The target is a bacterial MmcQ/YjbR family DNA-binding protein.

Target sequence: MRRDFSKTEALMTSLRALCANLPGSEEYVMVHHPAFRVGKKPFAIAGLADTREEPTLTINLGPMMQGELLDDPRFVRSPYIGRHGWVTVQAKALKKVELQRLVLDSWRRVASKKHLKERDGDGIEER

Starting nanobody, numbered sequentially along the chain: QVQLQESGGGLVQPGGSLRLSCAASGTESLSFLMGWYRQAPGKERELVASISFFGTTKYAESVEGRFTISRDNVKNTLYLQMNSLKPEDTAMYYCRDFLRGSWGQGTQVTVSS

Structure prediction before any mutation:
Amino acid sequence: MRRDFSKTEALMTSLRALCANLPGSEEYVMVHHPAFRVGKKPFAIAGLADTREEPTLTINLGPMMQGELLDDPRFVRSPYIGRHGWVTVQAKALKKVELQRLVLDSWRRVASKKHLKERDGDGIEER
Amino acid sequence: QVQLQESGGGLVQPGGSLRLSCAASGTESLSFLMGWYRQAPGKERELVASISFFGTTKYAESVEGRFTISRDNVKNTLYLQMNSLKPEDTAMYYCRDFLRGSWGQGTQVTVSS
């Protein structure tokens, strides 16, 4: 049975606005979930919690950061992909600045050097 | 590409205070988890304190109650307030961005009478 992802519309609006400023970002569908990737690497996935279908954000800051994130009770290890560093949080539990930080850092982890430079603008060309 | 620059080190007497700063270069912001390490001569680099974007802090037992880590996400600057300094706090202090694994060049703190 197909889930009704219309409940993620507010989250998707926020993610689209953020990702407009993240070079190389592309919206796509990852196994029936709206998601974002850069260079074919996913960094943000929108979903619905199993109970009450609350909108969720799933991001990956790497296995070391996963431990730090899981110390916060808002975060859980993501089903199926959590062994690769992914965590899931209900969107409503995040302040705007927290959502922005998590999405940006997830993108930074997998973005190419070219895309990182494009975000930084006329970056300092040191060594 | 993030470059980290520490400052604020110096020579102080026992019981004195210093405030270290670490700034990220360019337009980049501090990442989710930041920290301070130190390395005394002949010793391994050790974690002093860390702070997450959520404000969660952790301290080495040897500095708890004397040092305070903080971050300013508007200025993209990490701080370490060091009070009640002891000779054993003498070390090179390094800023670290845990997401990227990058380090600063270090700032020397020397506590001596």

All structures and binding effects described here were computed, and none was measured.

## Positions 100 and 101

What changing the binder's CDR3 arginine 100 to leucine and glycine 101 to glutamate did, basically, was boost predicted binding. The old arginine had pressed against the target's Arg108, one positive charge beside another. Leucine kept the contact without the repulsion, a plausible source of the gain, although the changes were not tested separately. Position 101 stayed clear of the target. This variant became the incumbent.

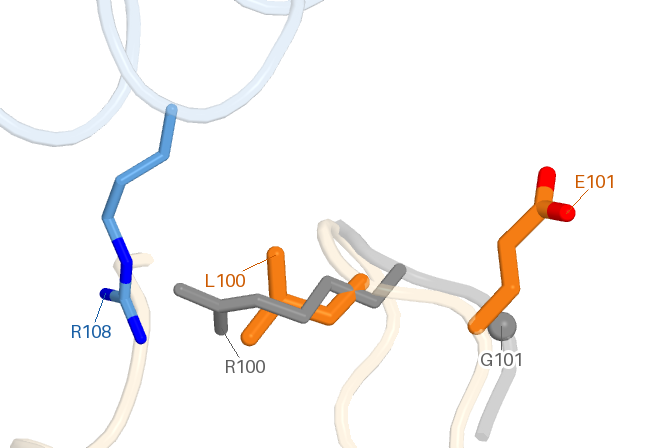
Arginine 100 to leucine and glycine 101 to glutamate near target Arg108, with old side chains gray, new ones orange and target residues blue. In every panel, a dashed line is a polar contact in that particular model; only those that persist from model to model count as bonds in the text.

## Positions 33, 54 and 99

With leucine 33 to isoleucine, phenylalanine 54 to arginine and leucine 99 to glutamate, predicted binding went down sharply. The variant could not be placed reliably on the target. The changes disturbed hydrophobic contacts from all three CDRs: Leu33 with the target's Met65, Phe54 with its Leu69 and Phe75, and Leu99 with its Leu61. No single change could be blamed, and the incumbent stayed.

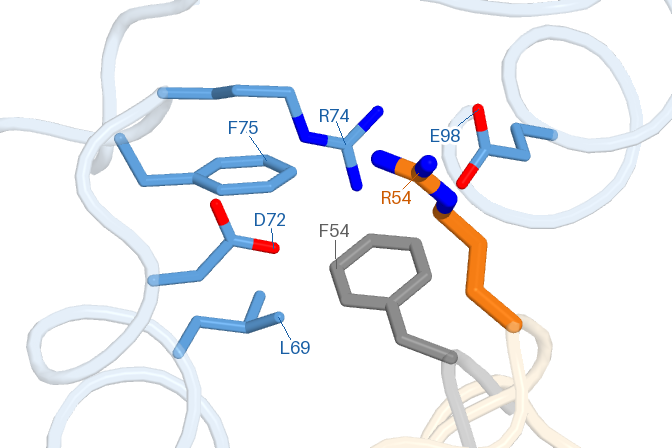
Phenylalanine 54 to arginine, with target Leu69, Asp72, Phe75 and Glu98.

## Position 53

Changing phenylalanine 53 to leucine in CDR2 was classed as strongly affinity-reducing in the prediction. The ring had rested on the target's helical Val97, Glu98 and Arg101. Leucine lost Val97 and touched Leu102 instead. Since both side chains are hydrophobic, the ring's breadth probably mattered, and the phenylalanine was kept.

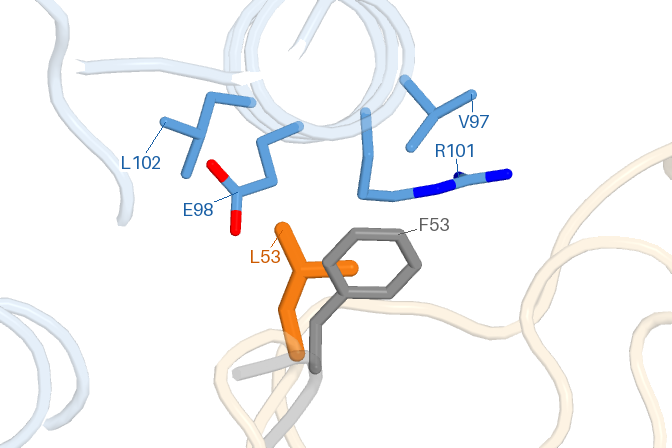
Phenylalanine 53 to leucine, with target Val97, Glu98, Arg101 and Leu102.

## Position 32

The outcome of phenylalanine 32 to glutamine was a large loss of predicted binding. This CDR1 ring had nestled among the target's Leu61, Leu69 and Leu102, while its backbone hydrogen-bonded to Asp105. With glutamine, no dependable binding arrangement emerged. A polar amide is presumably a poor filling for a leucine-lined site, and the incumbent stood.

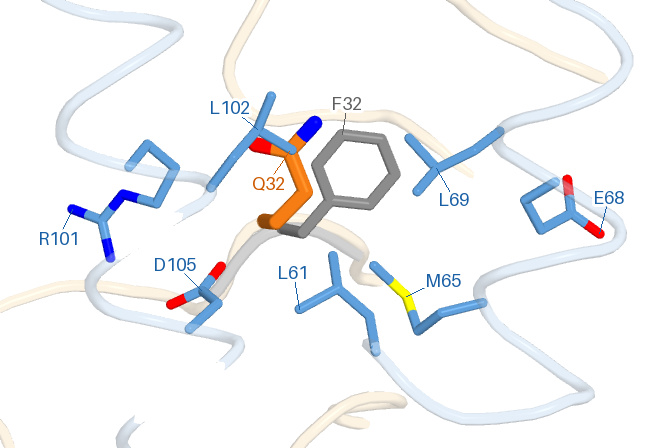
Phenylalanine 32 to glutamine, with target Leu61, Leu69, Leu102 and Asp105.

## Positions 29 and 53

What serine 29 to alanine and phenylalanine 53 to leucine did together was reduce predicted binding. Alanine could not make the serine's hydrogen bond to the target's Arg101, and the binder's Leu30 lost its backbone bond to that arginine too. Leu53 again missed the target's Val97. The contacts did not explain why the pair cost less than the leucine alone. Neither change was kept.

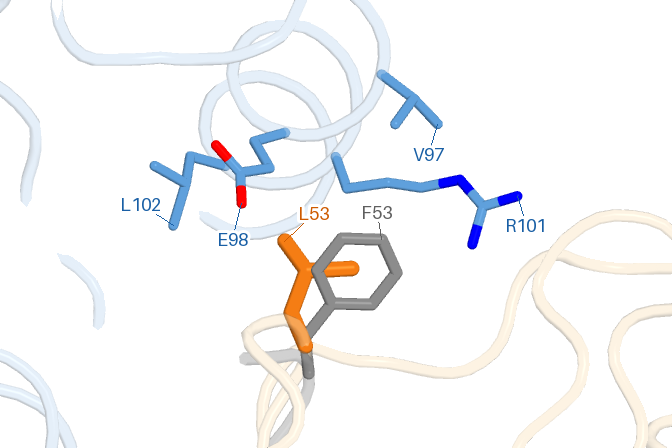
Phenylalanine 53 to leucine in the double variant, with target Val97, Arg101 and Leu102.

## Position 96

When arginine 96 was changed to tyrosine, predicted binding fell steeply. Neither residue held on to the target, so direct contacts offered no explanation. Sitting at the base of CDR3, the arginine may have helped shape the loop, and it was retained.

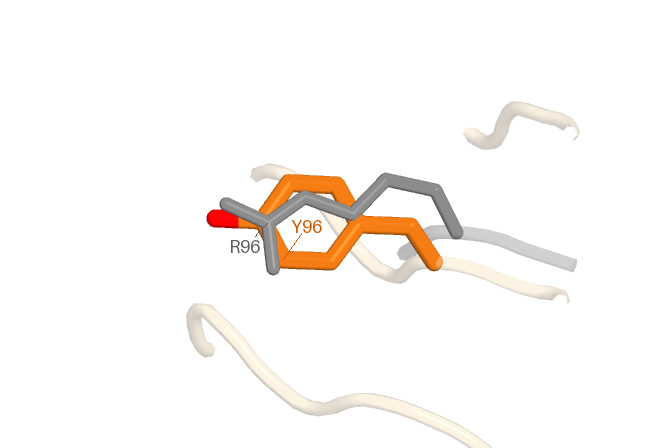
Arginine 96 to tyrosine, with no target residue near enough to draw.

## Positions 99 and 100

The variant with leucine 99 to lysine and leucine 100 to phenylalanine was predicted to be strongly affinity-reducing. It had no trustworthy placement on the target. Leu99 had lain against the target's Leu61, Asp105 and Arg109, and Leu100 against Arg108. A positive charge near those arginines could have been the trouble, as could the bulkier ring. The incumbent remained.

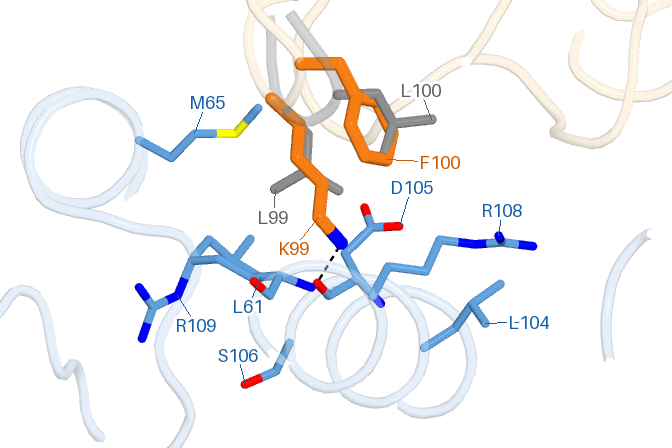
Leucine 99 to lysine and leucine 100 to phenylalanine, with target Leu61, Asp105, Arg108 and Arg109.

## Positions 31 and 32

The outcome of serine 31 to threonine and phenylalanine 32 to tyrosine was a large drop in predicted binding. Threonine leaned on the target's Asp105, which serine had only grazed. Tyrosine hydrogen-bonded to the target's Glu98 but left Leu61, and the binder's Phe54 came away from Leu69 and Asp72. The new bond may not have paid for burying a hydroxyl and displacing a neighbor. Both changes were dropped.

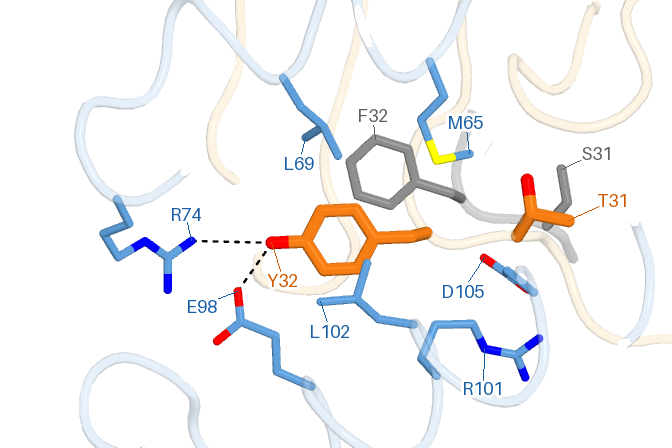
Phenylalanine 32 to tyrosine and serine 31 to threonine, with target Leu69, Glu98, Leu102 and Asp105.

## Position 52

What serine 52 to aspartate did was cut predicted binding severely. Neither CDR2 side chain engaged the target, but the binder's phenylalanines shifted: Phe32 lost the target's Leu61, Phe53 lost Glu98, and Phe54 lost Leu69. A short carboxylate with no partner may have unsettled the loop. The incumbent was unchanged.

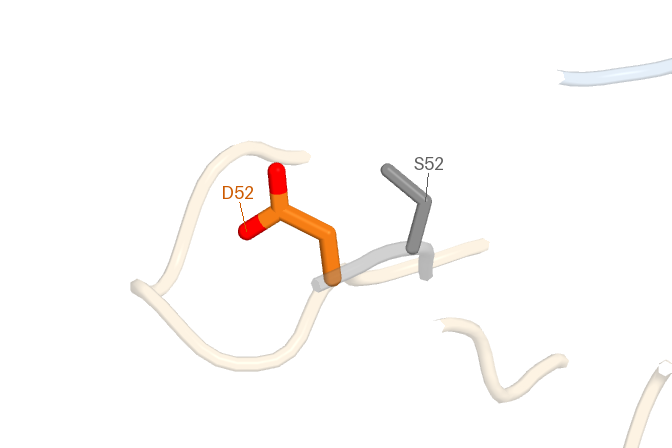
Serine 52 to aspartate, with no target residue within drawing range.

## Positions 28, 33 and 54

With glutamate 28 to arginine, leucine 33 to serine and phenylalanine 54 to tyrosine, predicted binding dropped a long way. Position 28 traded one repulsion, with the target's Asp120, for another, with Arg108. Serine still met the target's Met65 and Glu68 but offered less hydrophobic surface, and tyrosine left the Leu69 and Phe75 patch. Any of these could have contributed, and none was carried forward.

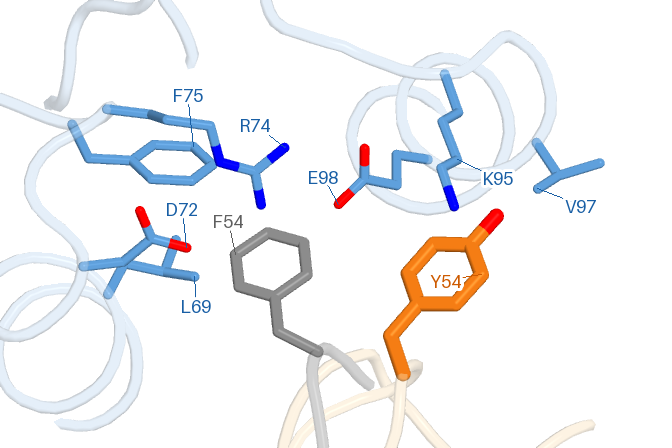
Phenylalanine 54 to tyrosine, with target Leu69, Phe75, Val97 and Glu98.

## Positions 28, 54 and 56

Glutamate 28 to serine, phenylalanine 54 to glycine and threonine 56 to arginine were together classed as affinity-enhancing in the prediction. Serine turned the repulsion with the target's Asp120 into a hydrogen bond. Arginine formed a salt bridge with Asp72, on a target loop that threonine had not engaged.

Glycine gave up nearly all the old ring's contacts, but the binder shifted, and its Phe32 took over the target's Phe75 and Glu98 while leaving Leu61. Better charge matching and this reseating probably shared the credit. The variant became the incumbent.

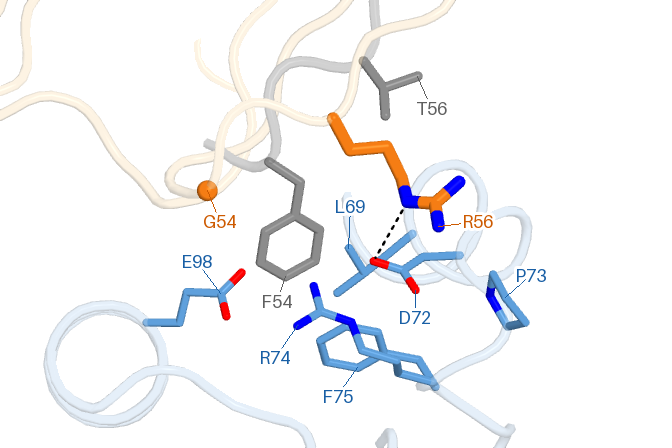
Phenylalanine 54 to glycine and threonine 56 to arginine, with target Leu69, Asp72, Phe75 and Glu98.

## Positions 26, 33 and 56

The outcome of glycine 26 to glutamate, leucine 33 to proline and arginine 56 to glutamate was a heavy loss of predicted binding. No credible complex emerged. Position 26 had been away from the target, but proline removed the leucine covering the target's Met65 and Glu68, and Glu56 reversed the charge facing Asp72. Either might have been enough, and the incumbent held.

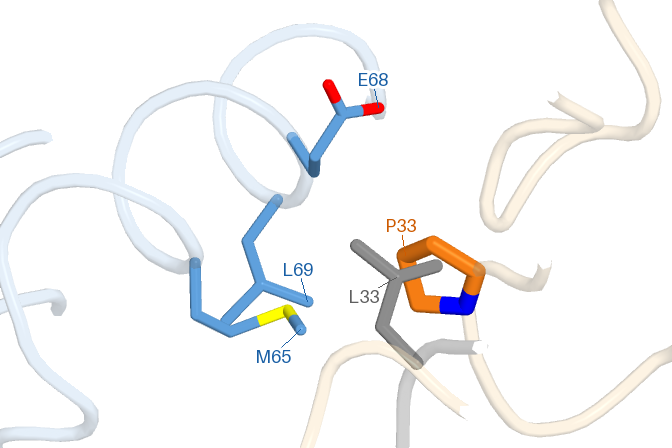
Leucine 33 to proline, with target Met65, Glu68 and Leu69.

## Position 52 again

What serine 52 to glutamate did was raise predicted binding. Where serine had made no lasting contact, glutamate lay along the target's Leu69 and Asp72 and formed a salt bridge with Arg74. That apparently outweighed the nearby negative charges of Asp72 and Glu98. Its extra methylene may explain why it reached a partner when aspartate had not, though aspartate was tried with Phe54 still present. This became the incumbent.

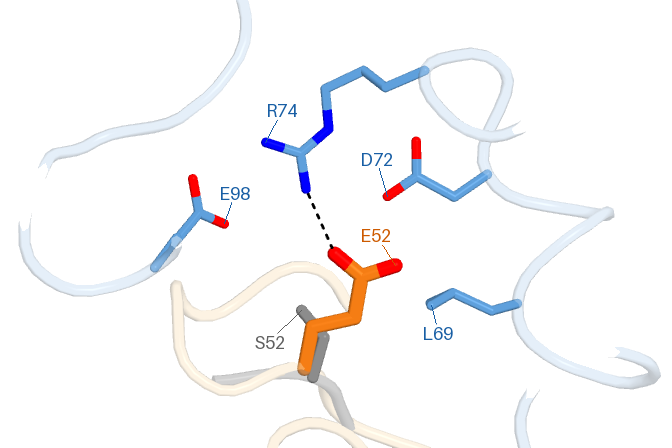
Serine 52 to glutamate, with target Leu69, Asp72, Arg74 and Glu98.

## Positions 54 and 98

With glycine 54 to arginine and phenylalanine 98 to tyrosine, predicted binding stayed about where it was. Arginine touched the target's Glu98 without forming a salt bridge. Tyrosine kept the old ring's contacts with the target's Met65 and Glu68, but not its backbone hydrogen bond to Met65. Both positions seemed to have some latitude, unless the effects cancelled. The incumbent was kept.

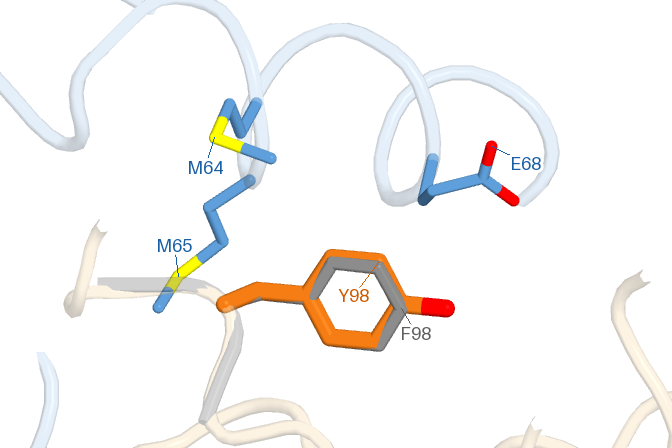
Phenylalanine 98 to tyrosine, with target Met64, Met65 and Glu68.

## Positions 28 and 99

The variant with serine 28 to arginine and leucine 99 to glutamate was predicted to be strongly affinity-reducing. Serine had by now only brushed the target's Glu126, and arginine brought a positive charge close to Arg108. Glutamate lost the leucine's hold on the target's Leu61 and Met65 and sat near the negative Asp105. Repulsion and lost hydrophobic contact likely combined, and the incumbent stayed.

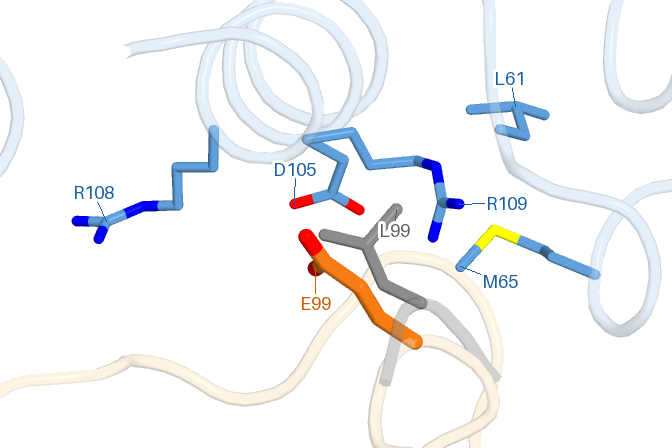
Leucine 99 to glutamate, with target Leu61, Met65, Asp105 and Arg109.

## Positions 52, 56 and 99

The outcome of glutamate 52 to threonine, arginine 56 to phenylalanine and leucine 99 to aspartate was a large loss of predicted binding. The binder's position became too uncertain to read. The new CDR2 residues could reproduce neither the salt bridge to the target's Arg74 nor the arginine's hydrogen bond to the Asp71 backbone, and position 99 was again charged. The causes could not be separated, and nothing was kept.

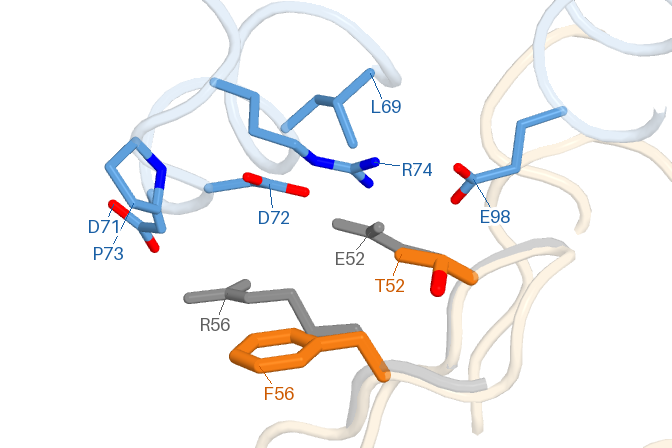
Arginine 56 to phenylalanine and glutamate 52 to threonine, overlaid on the incumbent's pose, with target Asp71, Asp72 and Arg74.

## Positions 27, 52 and 100

What threonine 27 to tyrosine, glutamate 52 to proline and leucine 100 to lysine did was weaken predicted binding greatly. Position 27 lost its backbone hydrogen bond to the target's Glu126, and lysine merely skimmed Met64. Proline gave up the salt bridge to Arg74, while the binder's Arg56 let go of Asp71 and Asp72. Losing CDR2's grip on that stretch was a likely contributor, and the incumbent stood.

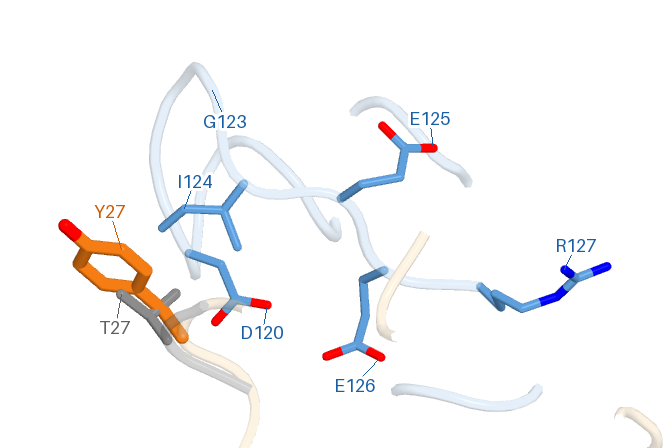
Threonine 27 to tyrosine, with target Asp120, Glu126 and Arg127.

## What this target wants

The best design carried Ser28, Glu52, Gly54, Arg56, Leu100 and Glu101. It was predicted to bind far better than the starting nanobody, with a confidently modelled interface.

Final sequence: QVQLQESGGGLVQPGGSLRLSCAASGTSSLSFLMGWYRQAPGKERELVASIEFGGRTKYAESVEGRFTISRDNVKNTLYLQMNSLKPEDTAMYYCRDFLLESWGQGTQVTVSS

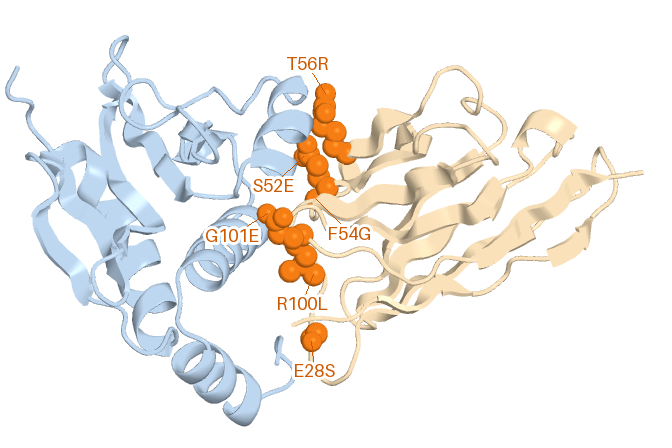
The final complex, with the target pale blue, the binder pale orange and side chains that differ from the start as orange spheres.

The predictions favored a hydrophobic center laid over the target's helices. The clearest requirements were phenylalanine at binder position 32, among the target's Met65, Leu69, Phe75 and Leu102, and at 53, over Val97 and Arg101. The binder's Leu33, Leu99 and an aromatic ring at 98 covered the area around the target's Met65, although these were only changed in combination. The large ring at 54 was dispensable once Ser28 and Arg56 were present.

Around that center, the predictions favored matched polar partners: Glu52 reaching the target's Arg74, Arg56 and Lys58 facing Asp71 and Asp72, and Ser29 hydrogen-bonding to Arg101. Uncharged residues suited binder positions 28 and 100, near the target's Arg108.

They argued against a polar side chain at 32, leucine at 53, aspartate at 52 and tyrosine in place of Arg96. Every variant with a charge at 99 or arginine at 28 also fared badly, though each carried other changes.